The target is the small ribosomal subunit protein bS16 from bacteria, and the binder is a nanobody.

Target sequence: MLTIRLSRIGKKKKPYYRVVVIERTRPRDGRVKEAVGTYDPLKKPAEIKLDAERIKHWIGLGAQPSDTVRSFLRQQKIA

Starting binder sequence: DVQLVESGGGLVQAGGSLRLSCAASGFTFSKANMYWGRQAPGKGREWVSGILASDGDTAYASSVKGRFTISRDNAKNTLYLQMNNLKPEDTALYYCVKRDIYYGYYGYSNGGYDYWGQGTQVTVSS

Backbone model:
Amino acid sequence: MLTIRLSRIGKKKKPYYRVVVIERTRPRDGRVKEAVGTYDPLKKPAEIKLDAERIKHWIGLGAQPSDTVRSFLRQQKIA
Amino acid sequence: DVQLVESGGGLVQAGGSLRLSCAASGFTFSKANMYWGRQAPGKGREWVSGILASDGDTAYASSVKGRFTISRDNAKNTLYLQMNNLKPEDTALYYCVKRDIYYGYYGYSNGGYDYWGQGTQVTVSS
Repeated sequence: MLTIRLSRIGKKKKPYYRVVVIERTRPRDGRVKEAVGTYDPLKKPAEIKLDAERIKHWIGLGAQPSDTVRSFLRQQKIA
Repeated sequence: DVQLVESGGGLVQAGGSLRLSCAASGFTFSKANMYWGRQAPGKGREWVSGILASDGDTAYASSVKGRFTISRDNAKNTLYLQMNNLKPEDTALYYCVKRDIYYGYYGYSNGGYDYWGQGTQVTVSS
């Protein structure tokens, strides 16, 4: 399954995320195709940075954005 | 209405080759992003390869890269998948898929705006 989802890279009690295009061939073994953004929920307001052109590219190729990523795309007017 | 008809599947020995075709109708093929998906017995659907309408750029699942080649012929409204060096794990029902919805359109869905063919069976014996 080719998806666009969050991948946590923050420390304990300090969440920070990349938005990644990832190929899941096994439940625990995904291969990142590309990092296409970041999400910092601890900033005020929360910081969402997305690469719209790369995200459009991967969606055209068949990637499925997660529910959370779809919400981010709507918020950023990448609609 | 959108119609996608896959063909070219069959039984083949490991190491062999097959070429899948997908005859498309009911839409402007040259403007559509297309991909191949597959579903092995008892497993979920897996993305195999995609091709963009805009510039013909392609991408492949890591399990098939270097062995499979996606292509399209806009004059014949046909999508192809050349499969070389086939392995038993490639055994699956292969689907031609038209991606109709880009993110941000209709608020997205988990593939609810993809159009899927009925599939063509590929069986690779060891």

Every structure and every verdict on binding below is computed; none of it has been measured in a laboratory.

Variant 1: position 52

Q: In the starting design, L52 sits in the binder's second loop (CDR2) and packs against G60 and L61 of the target. Suppose a mutation from L to E at position 52 were introduced into the binder. What would happen to its binding?

A: It would probably weaken, and by a large margin. The model no longer settles on a reliable pose, so there are no new contacts to read. The likely reason is charge: L52 is greasy and suits the target's L61, while E brings a negative charge to a spot that offers it little in return. The starting design remains the best design so far.

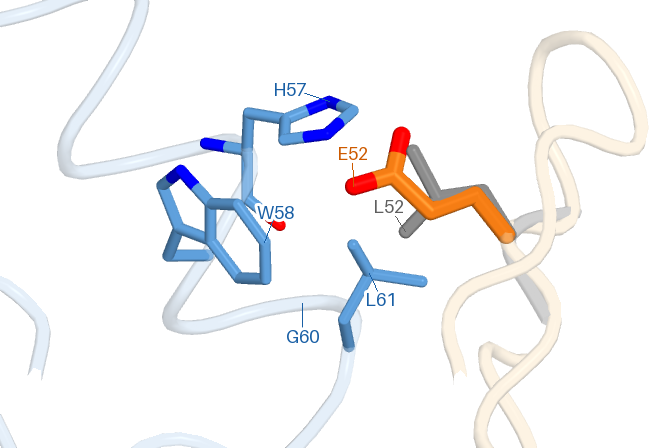
Mutation L to E at position 52, laid onto the earlier design's pose, with the old side chain in gray, the new one in orange and the target's H57, W58, G60 and L61 in blue. Dashes in these pictures mark polar contacts in a single prediction; a bond that most other predictions lack is treated as absent in the text.

Variant 2: position 50

Q: G50 is also in CDR2. It has no side chain and makes only loose contact with the target's L61. Answer with up, down, or flat: how does the variant with G to T at position 50 affect binding?

A: Down, and steeply, according to the prediction. Again the model finds no dependable placement for the binder. T is still a small residue, but it is bulkier than G, and the inference is that there is little spare room where the loop passes L61. The starting design stays in place.

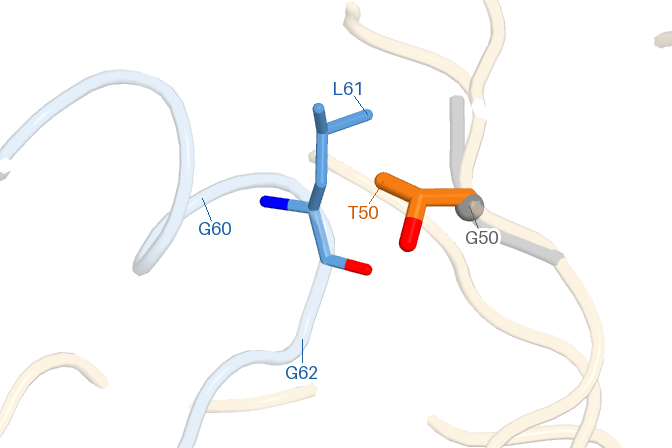
Mutation G to T at position 50, laid onto the earlier design's pose, with the target's G60, L61 and G62.

Variant 3: position 35

Q: Y35 lies in the binder's first loop (CDR1) and packs against the target's G62. The mutation here is Y to F, which removes one hydroxyl group and keeps the aromatic ring. Judge this variant: does binding to the target drop?

A: No, it is predicted to climb, by a clear step. F35 still packs against G62, and L52 now also packs against the target's H57. A plausible reason is polarity: the ring does the work here, and Y35 has no hydrogen bond to the target that F would give up. This variant becomes the best design so far, and F35 is carried forward.

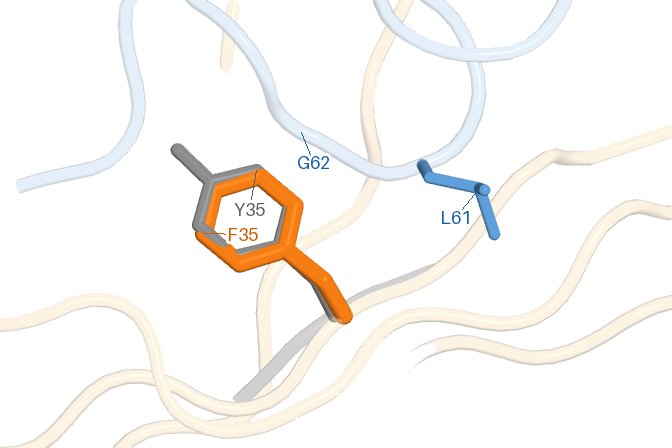
Mutation Y to F at position 35, with the target's L61 and G62.

Variant 4: positions 103 and 107

Q: Two mutations arrive together in the long third loop (CDR3): Y to F at position 103 and G to L at position 107. The side chain of Y103 hydrogen-bonds to the backbone of the target's K56 and packs against that residue, while G107 sits loosely by the target's A79. Suppose both were introduced into the binder. What would happen to its binding?

A: It would probably weaken, by a large margin, with no trustworthy pose left. F cannot make the hydrogen bond that Y103 makes through its hydroxyl, and L adds bulk where there was none. Either could be responsible, and this pair cannot say which. The best design so far keeps Y103 and G107.

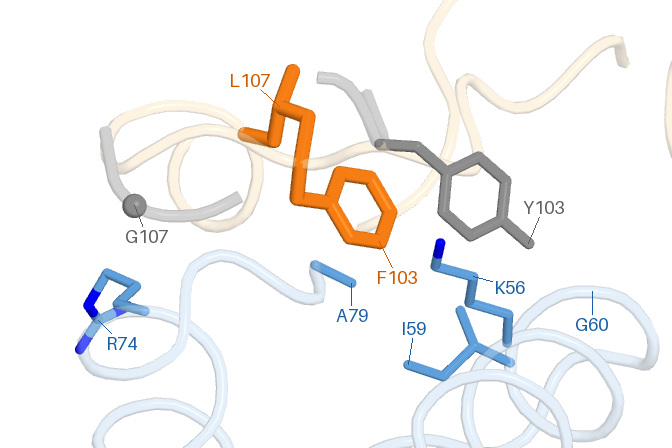
Mutations Y to F at position 103 and G to L at position 107, with the target's K56, I59, G60, R74 and A79.

Variant 5: positions 104 and 105

Q: Next along CDR3, G becomes D at position 104 and Y becomes S at position 105. Neither original residue has a steady contact with the target. Answer with up, down, or flat: how does this double variant affect binding?

A: Up, the model predicts, by a clear step. D104 comes loosely near the target's R74, and S105 still touches nothing steadily. Elsewhere, Y108 now packs against K77 and the backbone of G112 hydrogen-bonds to Q64, while R99 loses its packing on I59 and Y103 its packing on K56. A negative charge near the positive R74 may help, but the two mutations are not separated. Both are carried forward in the new best design so far.

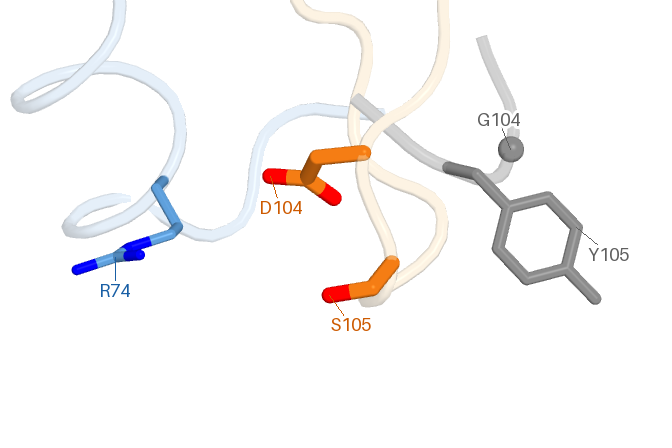
Mutations G to D at position 104 and Y to S at position 105, with the old binder laid onto the new pose and the target's R74 shown.

Variant 6: position 106

Q: Y106, one step further along CDR3, has no steady contact with the target. The mutation is Y to E. Judge this variant: does binding to the target drop?

A: No, it is predicted to hold steady. E106 has no steady contact either, which fits a side chain that matters little to the interface. The best design so far is unchanged and keeps Y106.

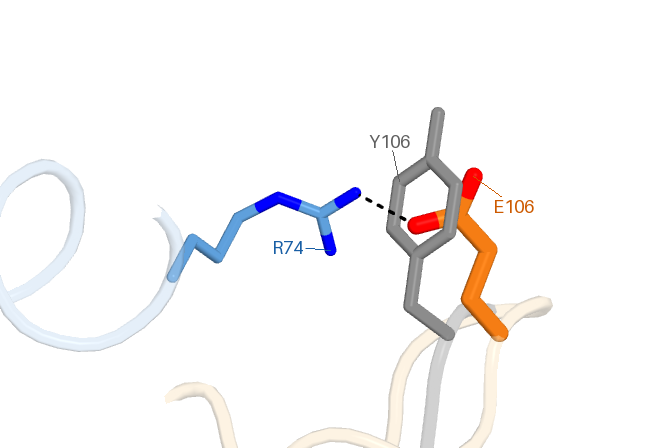
Mutation Y to E at position 106, with the target's R74.

Variant 7: positions 57 and 99

Q: Two residues become S at once. D57, in CDR2, packs against the target's H57. R99, in CDR3, hydrogen-bonds through its side chain to the backbone of the target's I59, G62 and A63, and packs against G60 and G62. Suppose both mutations, D to S at position 57 and R to S at position 99, were introduced. What would happen to binding?

A: It would be expected to weaken greatly. S57 only grazes H57 and L61, S99 only grazes I59 and G60, and the whole binder shifts. F35 picks up L61, and Y103 picks up I59 and L73, but I101 lets go of I59 and G112 loses its backbone hydrogen bond to Q64. S is probably too short to replace R99's reach, though the change at position 57 may contribute. Both originals stay.

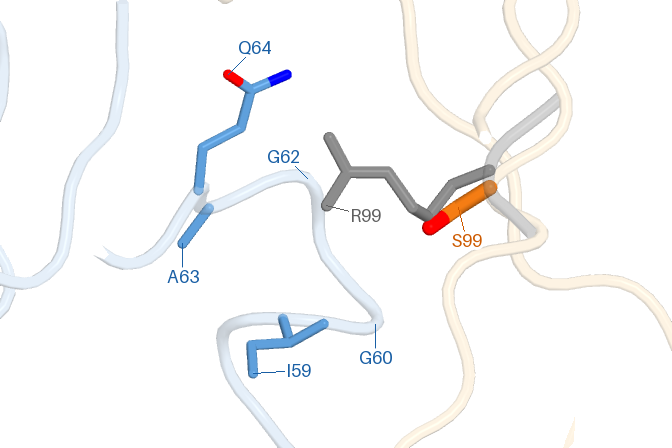
Mutation R to S at position 99, with the target's I59, G60, G62, A63 and Q64.

Variant 8: positions 51 and 107

Q: In CDR2, I51 loosely approaches the target's L61; in CDR3, G107 loosely approaches A79. The mutations are I to L at position 51 and G to I at position 107. Answer with up, down, or flat: how does this variant affect binding?

A: Down, with a large predicted loss. L51 sits near L61 much as before, while I107 now brushes R70 and L73. The pose moves, and three contacts go: R99 with G60, I101 with I59, and the backbone hydrogen bond from G112 to Q64. Bulk at position 107 is the likelier culprit, since I and L are so alike, but the pair leaves that unproven. The best design so far stands.

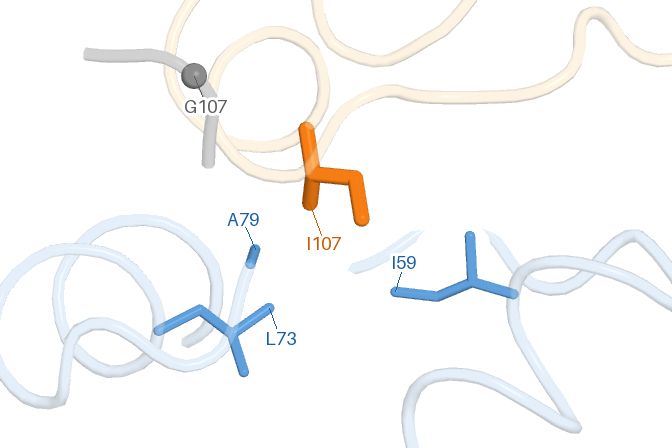
Mutation G to I at position 107, with the old binder laid onto the new pose and the target's I59, L73 and A79 shown.

Variant 9: positions 99 and 108

Q: R99 returns, this time mutated to P, with Y to Q at position 108 alongside. R99 still holds the backbone of the target's I59, G62 and A63 and packs on G60 and G62; Y108, also in CDR3, packs against K77 and I78. Judge the variant: does binding to the target drop?

A: Yes, it is predicted to drop sharply, and no reliable pose survives. P has no polar side chain with which to make R99's hydrogen bonds, and Q lacks the aromatic ring of Y108. Either loss could matter; the pair does not divide the blame. R99 and Y108 are kept.

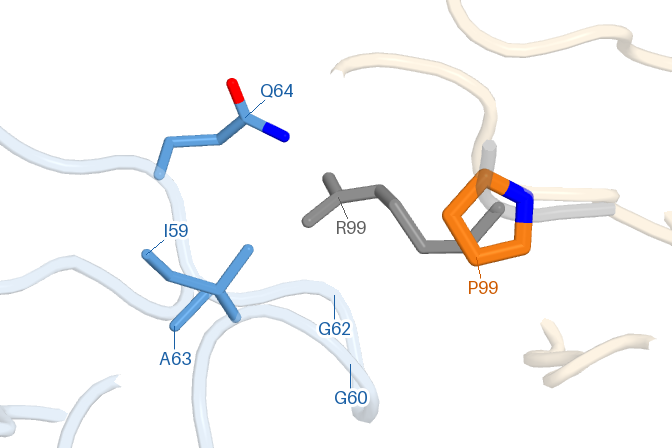
Mutation R to P at position 99, with the target's I59, G60, G62, A63 and Q64.

Variant 10: positions 99 and 110

Q: Here R99, with the same contacts as before, becomes Q, and N110, which packs against the target's R70 from CDR3, becomes D. Suppose both mutations were introduced into the binder. What would happen to its binding?

A: It would probably weaken, again by a lot. Q99 keeps a hydrogen bond to the backbone of I59 and packs there, but no longer reaches G62 or A63. D110 has no steady contact, despite its charge being opposite to R70's. A59 gains L61, and Y108 moves to P65 and R70 and leaves K77; G112's backbone bond to Q64 is gone. Q is shorter than R, which may explain the lost reach. The best design so far is unchanged.

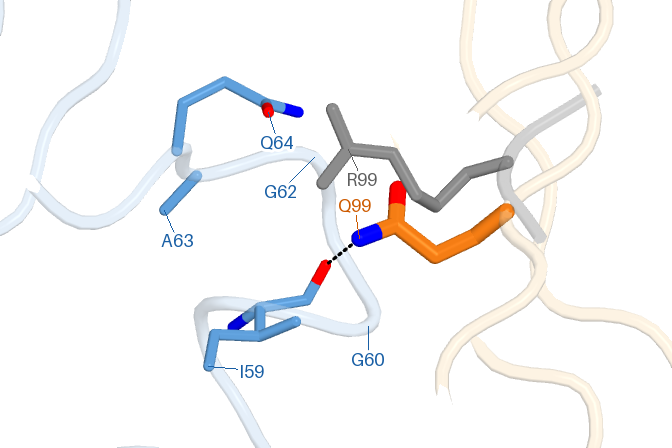
Mutation R to Q at position 99, with the target's I59, G60, G62, A63 and Q64.

Variant 11: positions 51 and 109

Q: I51, loosely near the target's L61, becomes S. S109 in CDR3, loosely near I59, L73, I78 and A79, becomes R. Answer with up, down, or flat: how does this variant affect binding?

A: Down, and far down, in the model's estimate, with no dependable pose. R is large and charged, and S109's neighbors on the target are all greasy, so it is a likely misfit. The swap of greasy I51 for polar S may also cost something. I51 and S109 remain.

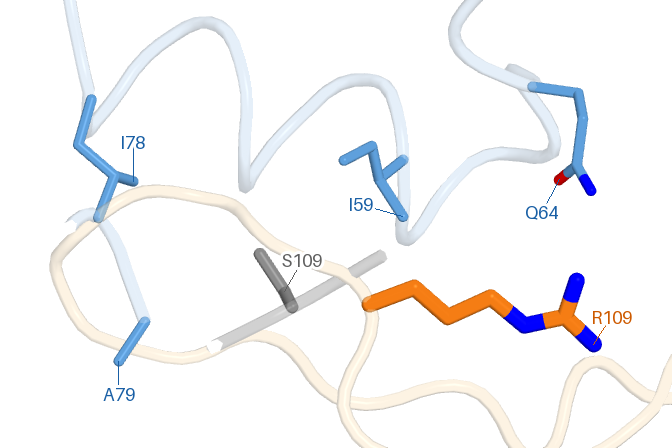
Mutation S to R at position 109, laid onto the earlier design's pose, with the target's I59, Q64, I78 and A79.

Variant 12: positions 102 and 106

Q: Y to E at position 106 is tried again, now joined by Y to V at position 102. Both residues are in CDR3, and neither has a steady contact with the target. Judge this variant: does binding to the target drop?

A: No, it is predicted to climb, by a clear step. Yet V102 and E106 touch the target no more steadily than the residues they replace, so the contacts do not explain the gain. E106 alone made no real difference, which suggests that V102 matters, either by itself or in combination with E106. Both mutations are carried forward in the new best design so far.

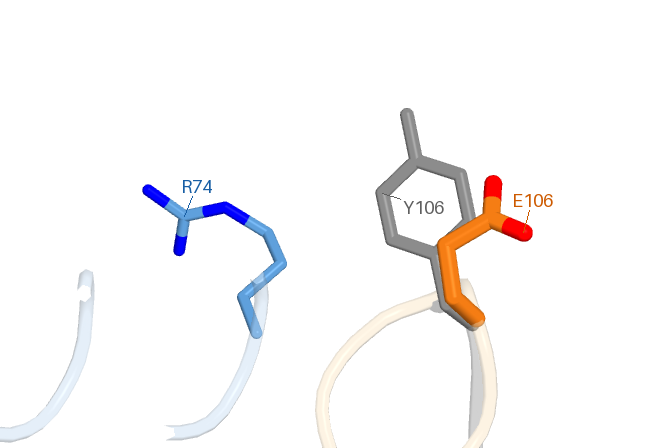
Mutation Y to E at position 106, with the target's R74.

Variant 13: positions 50 and 108

Q: G50, still only loosely near the target's L61, becomes T once more, together with Y to K at position 108. Y108 now packs against R74, K77, I78 and A79. Suppose both were introduced. What would happen to binding?

A: It would likely weaken severely, and the model offers no firm pose. T50 was already enough to cause this on its own in the starting design, so K108 cannot be judged separately. Still, K would put a positive charge beside the target's R74 and K77, which is unpromising. G50 and Y108 stay.

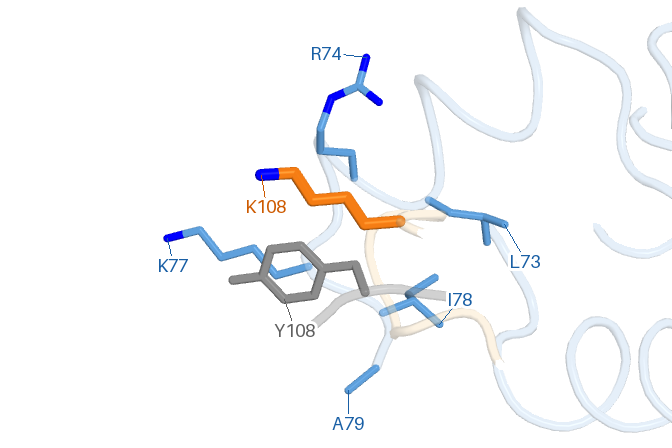
Mutation Y to K at position 108, laid onto the earlier design's pose, with the target's L73, R74, K77, I78 and A79.

Variant 14: position 99

Q: R99 is now changed alone, to N. It still hydrogen-bonds to the backbone of the target's I59, G62 and A63 and packs on G60 and G62. Answer with up, down, or flat: how does this variant affect binding?

A: Down, by a large predicted margin. N99 hydrogen-bonds to the backbone of I59 and G60, but G62 and A63 are out of its grasp. Two backbone hydrogen bonds also vanish, from S109 to I78 and from G112 to Q64. With no second mutation to share the blame, the loss points to R99 itself, probably because N is too short to span the same stretch. R99 is retained.

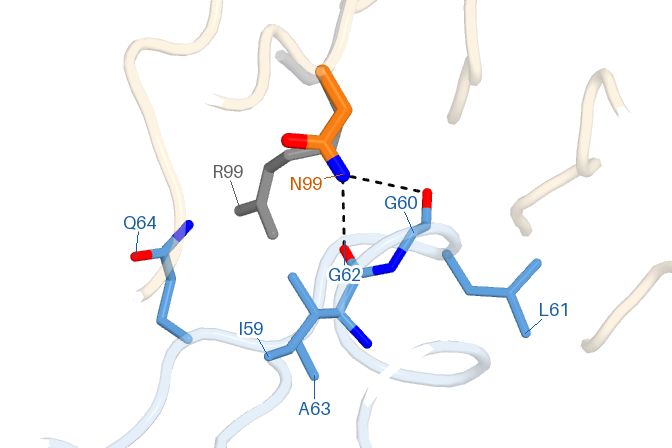
Mutation R to N at position 99, with the target's I59, G60, L61, G62, A63 and Q64.

Variant 15: positions 50 and 111

Q: G50, by the target's L61, becomes P, and G111, a CDR3 residue loosely near I59, Q64 and P65, becomes D. Judge this variant: does binding to the target drop?

A: Yes, it is predicted to drop steeply, with no reliable pose. Both mutations add a side chain where G had none, so crowding is a fair guess, but which position suffers more is unknown. Both glycines stay in the best design so far.

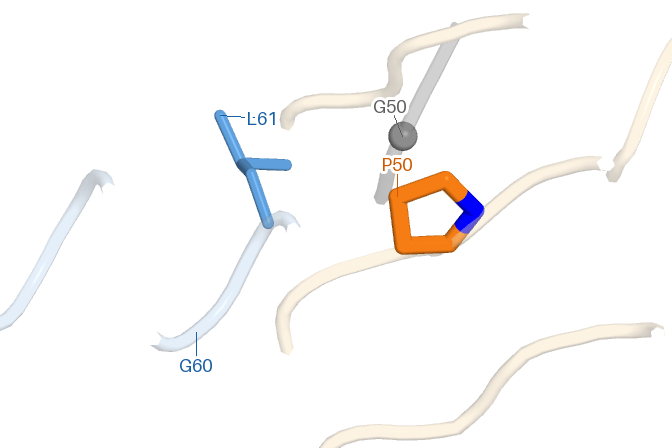
Mutation G to P at position 50, with the target's G60 and L61.

Variant 16: positions 108 and 112

Q: Two CDR3 residues become H. Y108 packs against the target's R74, K77, I78 and A79, and the backbone of G112 hydrogen-bonds to Q64. Suppose Y to H at position 108 and G to H at position 112 were introduced. What would happen to binding?

A: It would probably weaken, clearly but less drastically than in many of the variants above. H108 packs only on K77. H112 now reaches Q64 with its side chain, and S109 gains A79, but F35 loses M1, R99 loses G60 and I101 loses I59. The smaller ring at position 108 likely covers less of the target, though H112 may share the cost. Neither mutation is kept.

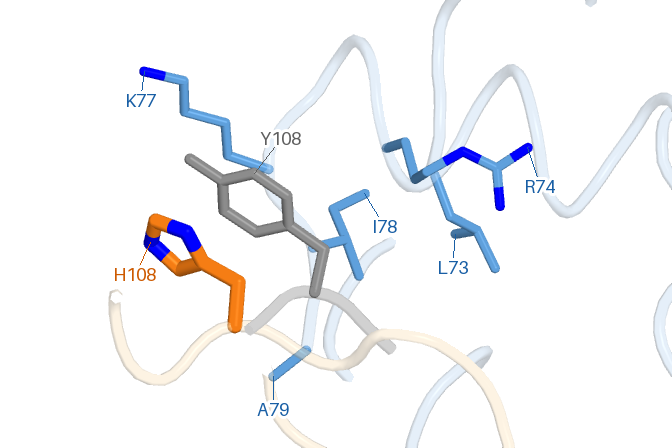
Mutation Y to H at position 108, with the target's L73, R74, K77, I78 and A79.

Variant 17: position 112

Q: G112, whose backbone hydrogen-bonds to the target's Q64, is now changed alone, to R. Answer with up, down, or flat: how does this variant affect binding?

A: Down, and heavily, by the model's reckoning. R112 packs against I59 and P65, and R99 gains a hydrogen bond to Q64, but F35 loses M1, R99 loses G60 and I101 loses I59. R112 also lies close to the target's R70, and two positive charges side by side probably repel. G112 stays.

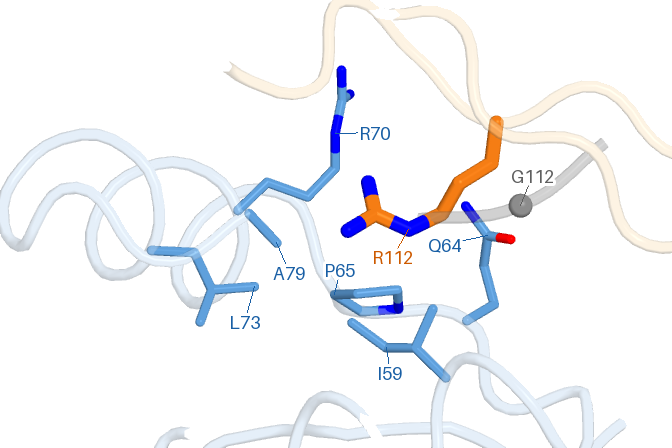
Mutation G to R at position 112, with the target's I59, Q64, P65, R70, L73 and A79.

Variant 18: position 110

Q: N110 packs against the target's R70. The mutation is N to K, with nothing else altered. Judge this variant: does binding to the target drop?

A: Yes, a clear drop is predicted, though not among the largest. K110 only skims R70, Y108 lets go of R74 and I78, and S109 loses its backbone hydrogen bond to I78. Like charges facing each other are the probable cause. N110 stays.

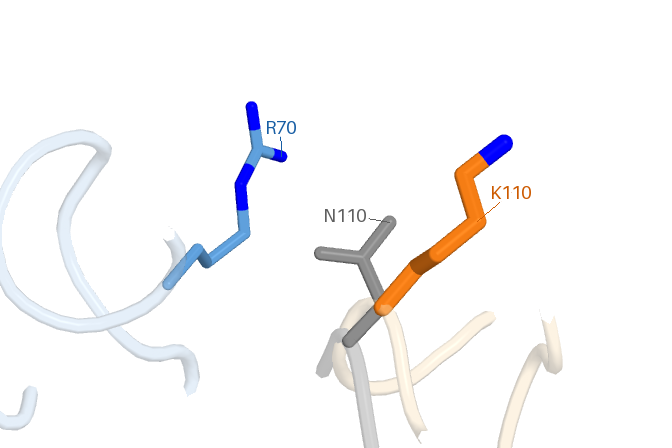
Mutation N to K at position 110, with the target's R70.

The final design

The best design overall is the one from variant 12. It carries F35, V102, D104, S105 and E106, and is predicted to bind far better than the starting design.

Final binder sequence: DVQLVESGGGLVQAGGSLRLSCAASGFTFSKANMFWGRQAPGKGREWVSGILASDGDTAYASSVKGRFTISRDNAKNTLYLQMNNLKPEDTALYYCVKRDIVYDSEGYSNGGYDYWGQGTQVTVSS

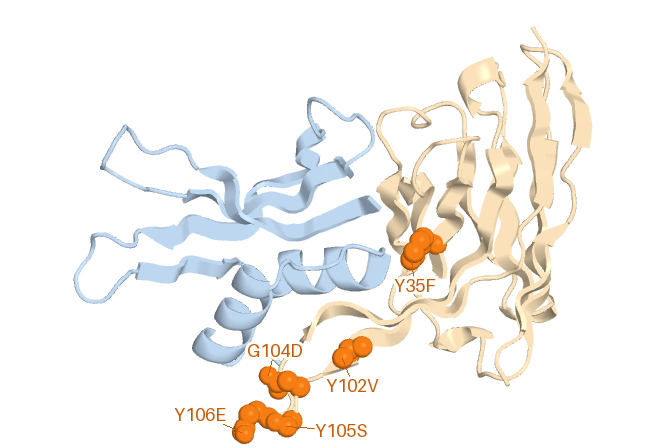
The whole final complex, with the target in pale blue, the binder in pale orange and the side chains that differ from the start as orange spheres.

What this target wants from a binder

Q: Which positions carry the interface, and what does each need?

A: The predictions point first to R99. Its long, polar, positively charged side chain holds the target's backbone from I59 to A63, and S, P, Q and N all come with large losses, N even when changed alone. Next to it, position 52 favors a greasy residue against G60 and L61, not a negative charge, and position 35 favors F over Y.

Y108 suits the patch formed by R74, K77, I78 and A79, where a broad aromatic ring seems useful. Q, K and H all fare worse there, but always alongside a second mutation. N110 faces R70 and is best left neutral: K weakens binding alone, and D fails only in company with a change at R99.

Q: What should be avoided?

A: Bulk at the glycines, above all. T at position 50 and R at position 112 are each predicted to be costly alone; positions 107 and 111 look similar, but were only changed in pairs. Extra positive charge near R70, R74 and K77 is also a poor bet, whereas D104 near R74 belongs to a pair that helps. Finally, residues of CDR3 that do not touch the target are still worth varying: the gain with V102 and E106 shows up without any new contact of their own to explain it.